# Shaping a minibinder against a YdjC family protein

The target is a YdjC family protein from Candidatus Accumulibacter.

Target sequence: MAPGISSGIIELARCDRLSAVSCLSRGRFFRQYAPALAGFPVDRGLHLNLTERLQEDEFSRPLSRLLLSCLTRQIDSSLITREVERQLDAFEGVFGKAPDFVDGHQHVHQFPVIRDCLIEVLRRRYPECLPWLRSTLPAALPTISTPYRLKASLIGYLGGSALKELGGQNGFRMNARLLGVYGFKGGAGEYCGLLDRWLAGACAGDLLMCHPAASVDGGVDFAGQRVAEYAVLSGAHFSQLLAQHAVEVQRLRHGHVELPQSGSS

Starting binder: HDEDEDEEAEKDRKRLNKLLKKLAREKGDFLRKLKKGDDNEEVKKVIGPMLKVIKALMAFINDDDDDDDDDDDKKKLEKKKKDQ

The two are predicted to dock like this:
Amino acid sequence: MAPGISSGIIELARCDRLSAVSCLSRGRFFRQYAPALAGFPVDRGLHLNLTERLQEDEFSRPLSRLLLSCLTRQIDSSLITREVERQLDAFEGVFGKAPDFVDGHQHVHQFPVIRDCLIEVLRRRYPECLPWLRSTLPAALPTISTPYRLKASLIGYLGGSALKELGGQNGFRMNARLLGVYGFKGGAGEYCGLLDRWLAGACAGDLLMCHPAASVDGGVDFAGQRVAEYAVLSGAHFSQLLAQHAVEVQRLRHGHVELPQSGSS
Amino acid sequence: HDEDEDEEAEKDRKRLNKLLKKLAREKGDFLRKLKKGDDNEEVKKVIGPMLKVIKALMAFINDDDDDDDDDDDKKKLEKKKKDQ
């Protein structure tokens, strides 16, 4: 996306701190930075975007209006299908192969109509090896503050169970639970405390979502907190937390329980 | 141990539940009116209230209060636009 975000992701991938990277394939900096990922043992995924206008010629709609259109079935599914195809074409144009996984910016891949269109397109394009899908179903850990648990529960409520059911019925692998939902504030100190609590509650197959950036970019939302995440994830304390909770960062494997930033103590 | 903070969390939980119940009712009303073949004006009367509930839910997720209800599409190019 932005140069600071892309550089941070590449540095964390180089240091084996990430198992998966989702990419905005129509983003301004995708062509420039994405090839560096090909040399690392990370899953490279499409970050489906339907809410941010990255190019003049693409479908996008504000999040609230998109959700309304999906809930009321007042959206042309052919527009969604075409946009999914367009973003997959852009992804393959740079990487030369199918995505390892797909998720959605602002979790839109779980919405009615969108989840159906996405799954249909992926099965048609990649019948030999399906990308995995990011489940939004939360790990509701009691050590996480009530506002963050409510936020995570609402995100999952907006389509998580339906996405998991539809994906499972159609042969897709998915992470078990989603970790990493918080207020996106509080600096490195709060983030480090949250990581400690997430890792303590993590189980095999859980996915911990993060949004690091190596430097502050102009015009990037939450830029300071992204740098705080990067500082913690790139530092020795993160290694210590992983060891303390017996967690390994691993890619999601075919037909097996995976540990992509998860474990149990 | 601050009783005011516990009260705030309980108020948030109650408000969220109320919004979700309202959304469920309004979605049900929309689908019933559409199935009955009610005219477009009756169906459209439910859309505005549904959008307001959805915006309140999204504000809760994002900790962001956007008072510009009508013209989010008109502003998106300015928010994320980069010069070529």

All structures and binding outcomes here are predictions from computer models, not measurements.

## The helices and the tail

Would ordering Phe30Glu, Leu51Met and Lys82His give us a better binder than the start? The binder's Phe30 rests on target Thr72 and Gln74, its Leu51 lies against target Ser64, Arg65 and Leu68, and its Lys82, in the tail, has no lasting contact.

No, the prediction is a much worse binder, with no reliable placement on the target. A charge replacing a packed ring is a plausible cause, though Met51 may also contribute.

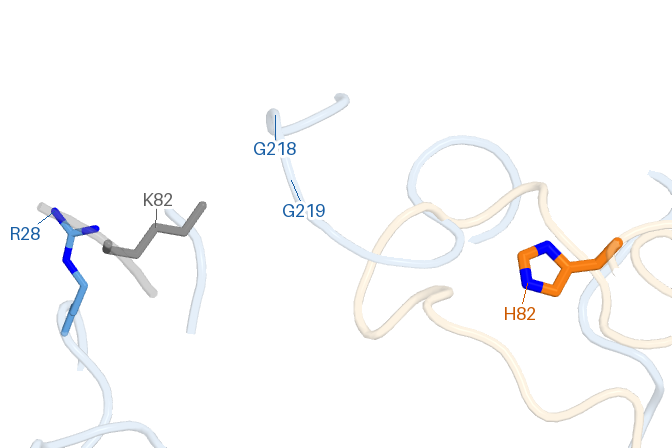
Lys82His is overlaid on the earlier pose near target Arg28, Gly218 and Gly219, with the old side chain gray, the new one orange and target residues blue. These views use one predicted model apiece and draw its polar contacts as dashes; the discussion ignores those that don't recur across predictions.

Would a candidate with Phe30Leu, Leu51Ala and Ile61Leu be preferred for engaging the target? Besides those same sites at 30 and 51, it alters Ile61 in helix 2, which nestles against target Leu154 and Ile155 and has a backbone hydrogen bond with target Lys151.

No, the start is predicted to bind far better, and the candidate finds no convincing pose. All the replacements are nonpolar, which suggests that size and shape matter too.

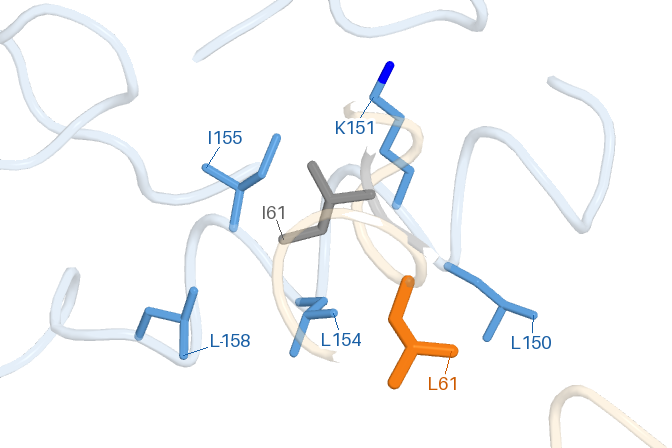
Ile61Leu is overlaid on the earlier pose beside target Lys151, Leu154 and Ile155.

How do Met50Ile, Asp73Trp and Lys82Ile look for binding? Met50 covers target Leu68 and Thr72, while the binder's Asp73 and Lys82 make no steady contact.

Very poor: predicted binding falls sharply and the complex becomes uncertain. Branched isoleucine may not reach where flexible methionine does, or the added greasy groups may disturb the binder elsewhere.

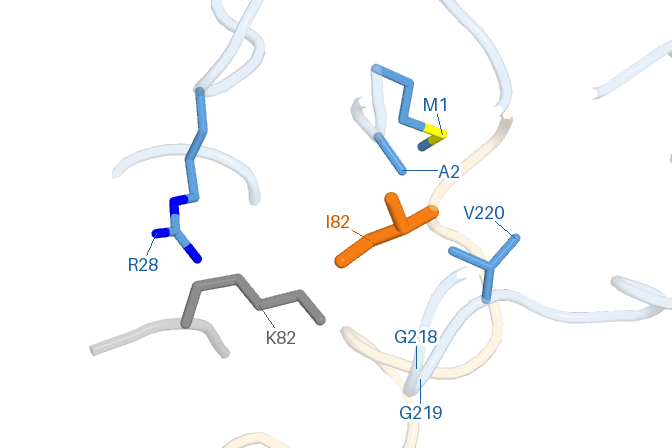
Lys82Ile is overlaid on the earlier pose near target Arg28, Gly218 and Val220.

Would Arg13Leu, Phe30Leu and Asp70Ala be worth ordering? In helix 1, Arg13 leans on target Leu150 and Phe30 on target Thr72 and Gln74. Asp70 sits in a binder loop without a regular partner.

No, we would expect a far weaker binder, again without a trustworthy pose. Leu30 has now appeared in two losing candidates, but never alone, so the cause stays open.

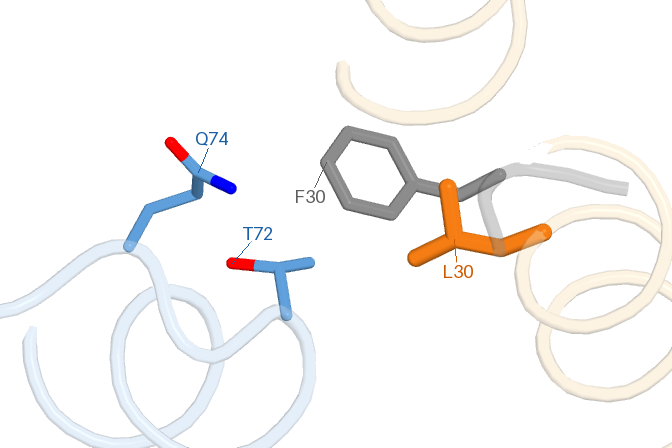
Phe30Leu is shown with target Thr72 and Gln74.

## The end of helix 2 and its surroundings

Would Met58Phe, Asn62Tyr and Lys76Ile be preferred over the start? Met58 touches target Leu63, Asn62 only grazes it, and Lys76 in helix 3 has no steady contact.

Yes, this candidate is predicted to bind better and becomes the best design so far, carrying all three mutations forward. Phe58 spreads across target Leu63, Ser64, Leu67 and Leu158, while Tyr62 meets target Leu63 and Gln106. Ile76 gains no partner, and as the binder shifts, its Leu16 leaves target Leu150. The rings probably cover this leucine-rich surface more fully, though we cannot divide the credit.

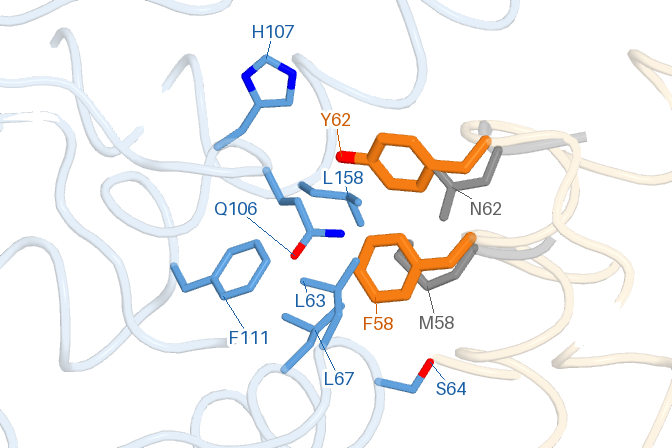
Met58Phe and Asn62Tyr are shown among target Leu63, Ser64, Leu67, Gln106 and Leu158.

How do Leu23Tyr, Leu31Ser, Phe58Arg and Phe60Tyr look? Leu23 lies on target Leu71, Leu31 brushes target Thr72, Phe58 occupies the patch around target Leu63, and Phe60 sits against target Leu150 and Lys151.

Poor: modelled binding deteriorates greatly, and no dependable pose emerges. Every mutation adds polarity, and arginine's charge among leucines is likely to be especially costly.

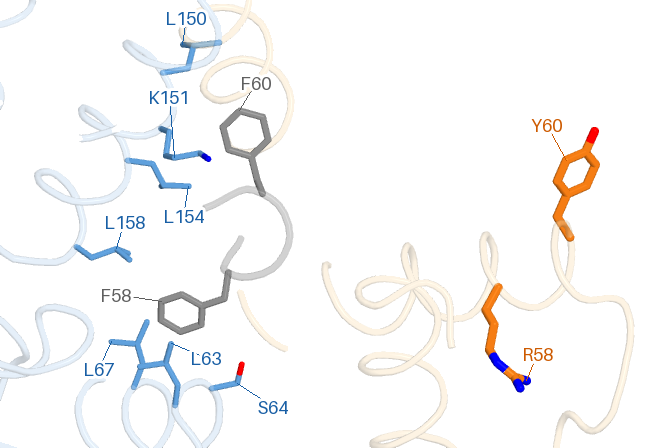
Phe60Tyr and Phe58Arg are overlaid on the earlier pose near target Leu63, Leu67, Leu150 and Lys151.

Would ordering Asp4Thr, Ala9Gly, Lys35Ala and Lys74Glu improve on what we have? Of these binder residues only Ala9, early in helix 1, holds a contact, with target Thr146.

No, the predicted binder is much worse and cannot be placed with confidence. Glycine removes that small side chain and tends to loosen helices, but the contacts hardly explain so large a loss.

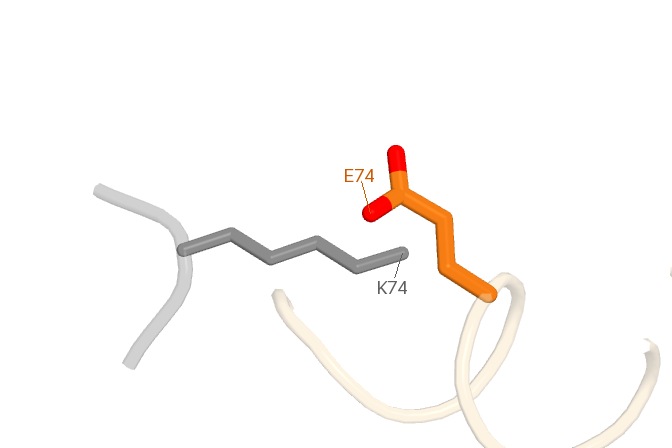
Lys74Glu is overlaid on the earlier pose, with no target residue near enough to draw.

Would Phe30Tyr, Leu31Val, Phe58Asp and Ile61Val engage the target better? Phe30 rests on target Thr72 and Gln74, and Leu31 skims that threonine. Phe58 covers target Leu63, Ser64, Leu67 and Leu158, and Ile61 meets target Leu154 and Ile155.

No, the best design so far wins by a wide predicted margin. In a shifted pose, Tyr30 hydrogen-bonds to the backbone of target Thr72, Val31 loses touch, and Val61 keeps isoleucine's partners. Asp58 hydrogen-bonds to target Ser64 but gives up target Leu67 and Leu158. The new hydrogen bonds, and some added packing elsewhere, apparently cannot repay the lost nonpolar cover.

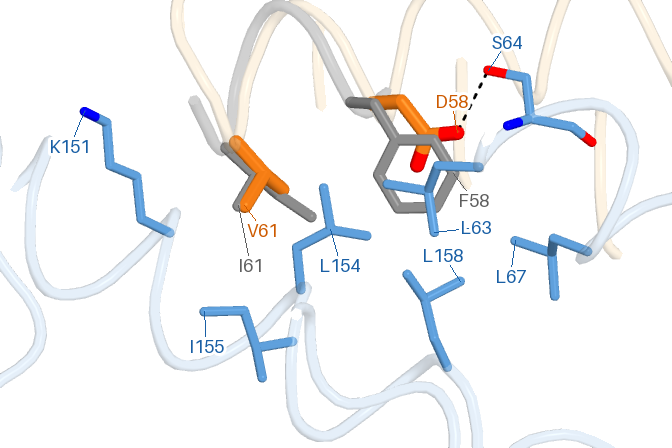
Phe58Asp and Ile61Val are shown with target Leu63, Ser64, Leu154 and Ile155.

## Helix 1 and its neighbors across the interface

How do Asp12Glu, Leu20Lys, Phe30Val and Lys80Val look? Asp12 grazes target Leu150, Leu20 touches target Leu154 and Tyr157, and Phe30 touches target Thr72 and Gln74. Lys80 has no steady partner in this design.

Promising: predicted binding improves, and all four mutations enter the best design so far. Glu12 still only grazes, Lys20 keeps just target Tyr157, Val30 keeps just target Thr72, and Val80 stays unengaged. The gain may come from the binder resettling, since its Leu16 regains target Leu150, its Leu31 presses on target Thr72 and its Leu34 reaches target Gln74. Evidently position 30 can do without a ring.

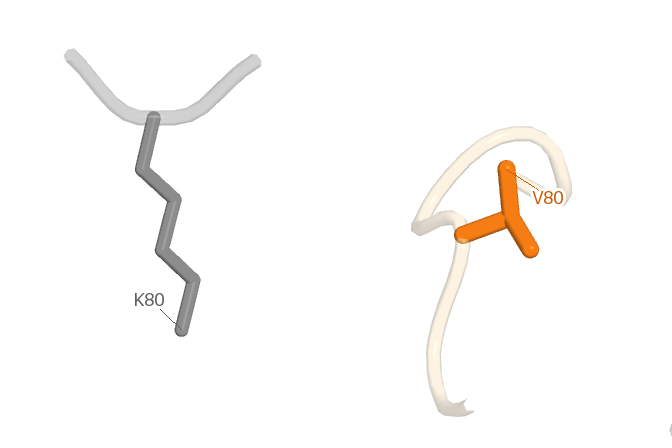
Lys80Val is shown with the old binder overlaid on the new pose and no target residue within drawing range.

Would ordering Leu23Met, Ile61Gly and Asp64Ile give us a better binder? Leu23 contacts target Leu71, Ile61 contacts target Leu154 and Ile155, and the binder's loop residue Asp64 just brushes target Phe222.

No, the expected result is far worse, with no credible pose. Glycine at 61 is a natural suspect, because it strips away a side chain from a nonpolar contact and may fray helix 2.

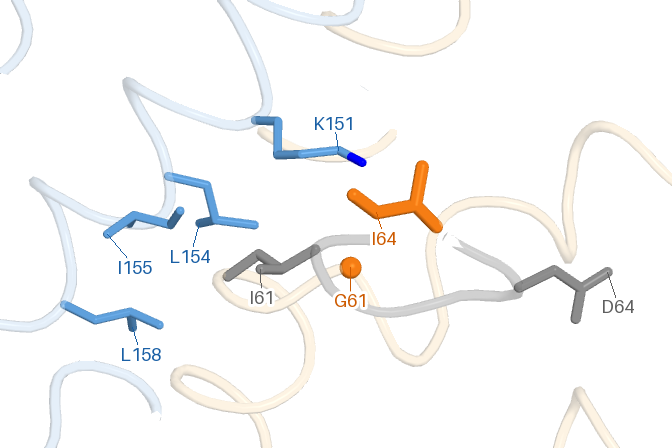
Ile61Gly and Asp64Ile are overlaid on the earlier pose near target Leu154, Ile155 and Leu158.

Would Val30Phe, Leu31Phe and Ile47Leu be preferred over the best design so far? Val30 and Leu31 both touch target Thr72, while Ile47 in helix 2 touches target Leu68.

Yes, binding is predicted to be better, and we keep all three. The restored Phe30 reaches target Thr72 and Gln74, Phe31 spans target Leu71, Thr72 and Arg73, and Leu47 bridges target Leu68 and Thr72. The pose shifts, costing the binder's Leu34 and Met50 some packing but parting its Arg13 from the like-charged target Arg149. Fuller enclosure of target Thr72 plausibly helps, though no mutation is tested separately.

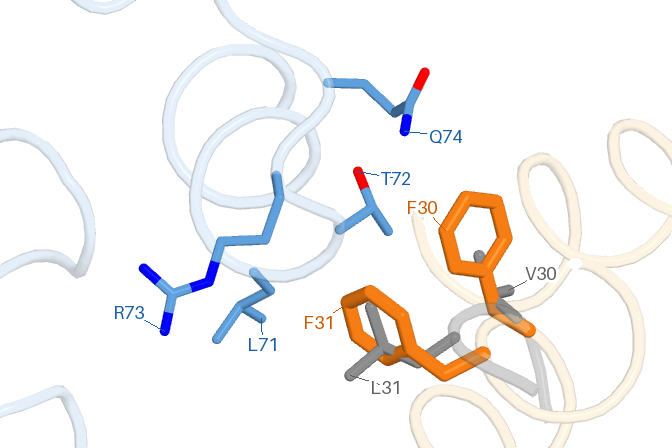
Leu31Phe and Val30Phe are shown with target Leu71, Thr72, Arg73 and Gln74.

## The outer surface and the nonpolar face

How do Lys18Arg, Lys79Gln and Gln84Asn look? These residues, in the binder's helix 1, helix 3 and tail, have no lasting hold on the target.

Unremarkable: predicted binding is about the same, so the mutations are not kept. The pose moves, but the replacements find no partners either. Polar swaps away from the interface probably have little to gain or lose.

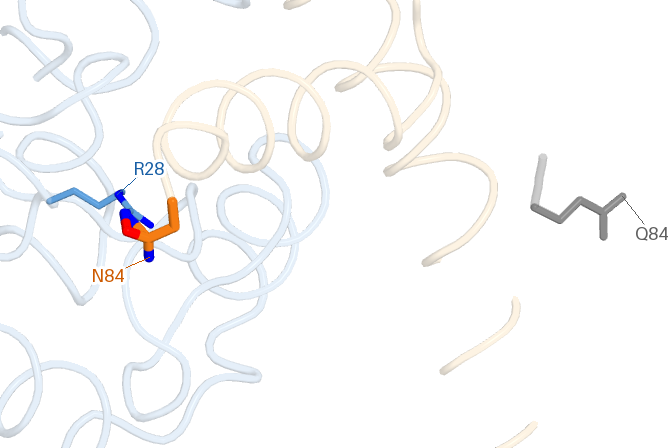
Gln84Asn is shown near target Arg28, with the old binder overlaid on the new pose.

Would Phe58Glu, Phe60Asp and Asp71Met be a better order? Phe58 covers the patch around target Leu63 and Leu67, and Phe60 now lies against target Leu150, Lys151 and Leu154. The binder's Asp71 has no steady contact.

No, the prediction is a far worse binder with no settled pose. Carboxylates are costly to pull out of water, and leucines offer nothing in return. Position 58 has now held a charge of either sign only in heavily losing candidates.

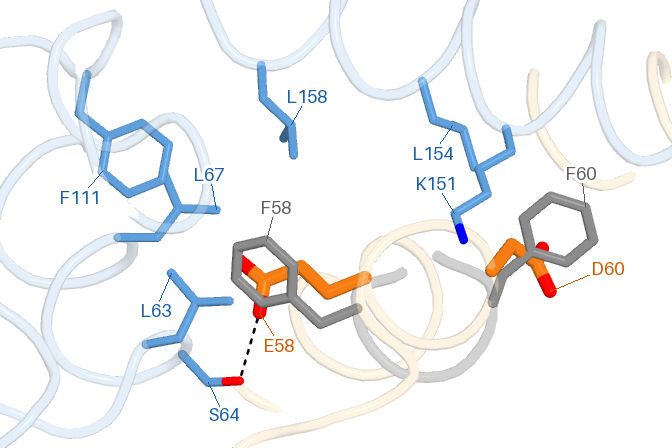
Phe58Glu and Phe60Asp are shown with target Leu63, Leu67, Lys151 and Leu154.

Would Arg13His, Asp68Asn and Asp69Glu be preferred for engaging the target? Arg13 leans on target Leu150, and both aspartates lie in the binder's loop without regular partners.

No, neither design is predicted to bind appreciably better, and the best design so far stands. His13 keeps the Leu150 contact, the loop stays unengaged, and a shift brings the binder's Lys27 onto target Leu71. Position 13 seems not to depend on arginine's charge.

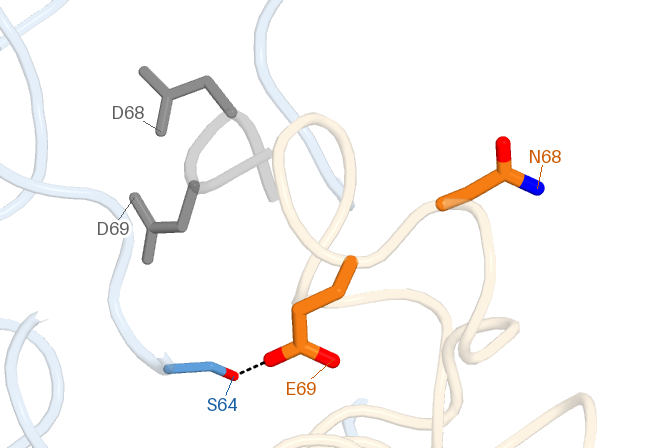
Asp68Asn and Asp69Glu are shown near target Ser64, with the old binder overlaid on the new pose.

## The surface around target Leu150 and Leu154

How do Leu16Tyr, Leu34His and Asp64Ala look? Leu16 sits on target Leu150, Leu34 faintly touches target Gln74, and Asp64 now has no steady contact.

Poor: predicted binding drops steeply. Tyr16 reaches target Leu150, Ser153 and Leu154 and hydrogen-bonds to the serine, while His34 and Ala64 add nothing. But the binder shifts, its Phe60 loses target Lys151, its Tyr62 loses target Gln106, and its Arg13 again nears target Arg149. The bulkier tyrosine may gain local contacts at the expense of the overall fit.

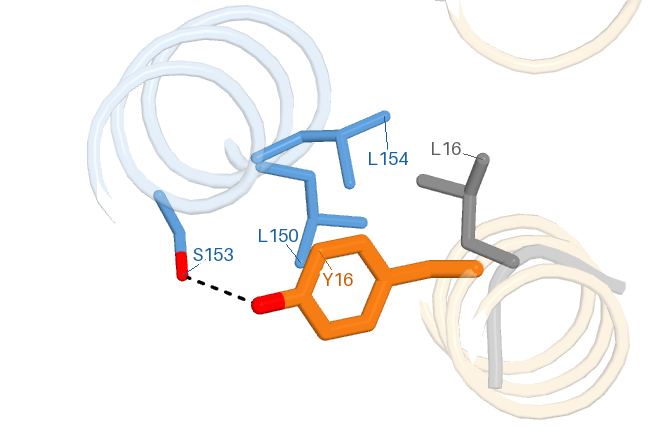
Leu16Tyr is shown with target Leu150, Ser153 and Leu154.

Would ordering Leu16Asn, Leu47Glu, Leu57Tyr and Tyr62Trp give us a better binder? Leu16 touches target Leu150, Leu47 target Leu68 and Thr72, Leu57 target Leu154, and Tyr62 target Leu63 and Gln106.

No, we would expect a much worse one, and its placement is unreliable. Asparagine and glutamate bring polarity to nonpolar contacts, and the larger rings may crowd their sites. Any of these could be responsible.

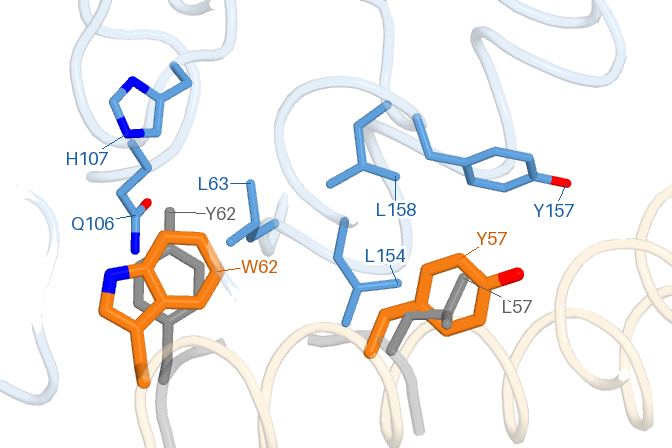
Tyr62Trp and Leu57Tyr are shown with target Leu63, Gln106, Leu154 and Tyr157.

Would Ile61Gln, Asp66Asn and Asp70Lys be preferred over the best design so far? Ile61 fits against target Leu154 and Ile155, whereas the two loop aspartates hold no steady contact.

No, the best design so far is predicted to bind far better, and the candidate has no clear pose. Glutamine's amide probably suits this greasy site badly, although the loop's altered charge could also matter.

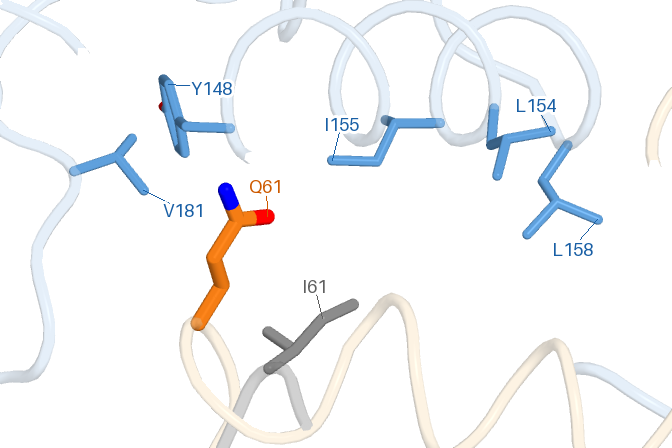
Ile61Gln is shown with target Leu154, Ile155 and Leu158.

## What the target asks of a binder

The best design overall is the candidate that adds Val30Phe, Leu31Phe and Ile47Leu. It also carries Asp12Glu, Leu20Lys, Met58Phe, Asn62Tyr, Lys76Ile and Lys80Val, and position 30 is back to its original phenylalanine. Its interface is modelled with confidence, and its predicted binding is far better than the start's.

Final binder: HDEDEDEEAEKERKRLNKLKKKLAREKGDFFRKLKKGDDNEEVKKVLGPMLKVIKALFAFIYDDDDDDDDDDDKKILEKVKKDQ

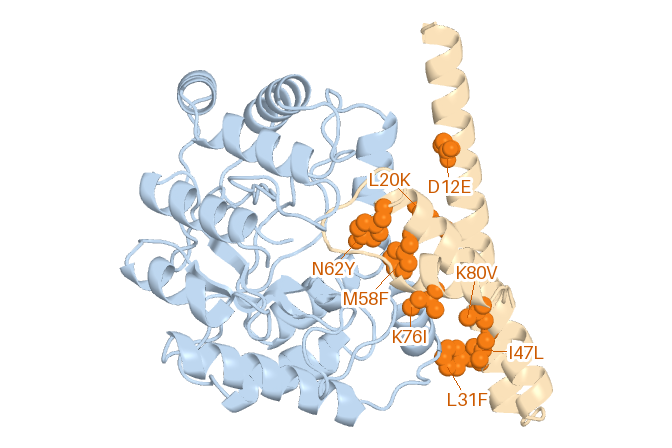
The whole final complex shows the target in pale blue, the binder in pale orange and the side chains that differ from the start as orange spheres.

The predictions favor broad nonpolar packing by the binder's first two helices. Along the target stretch from Leu63 to Gln74, they favor aromatic rings at binder positions 30, 31, 58 and 62, with Leu23, Leu47, Met50, Leu51 and Ile54 filling in between. Against target Leu150, Leu154 and Ile155, they favor keeping the binder's Leu16, Leu57, Phe60 and Ile61. Every candidate that replaces Ile61 fares much worse, even with leucine or valine, although other mutations always come along.

There appears to be more freedom at binder position 13, which accepts histidine, at 20, where lysine can lie against target Tyr157, and at 30, where valine also appears in an improved design. Mild polar swaps away from the interface are predicted to change little. What the predictions suggest avoiding is charge at binder positions 47, 58 and 60, glycine at helical contacts, and hydrogen bonds gained at the cost of nonpolar packing.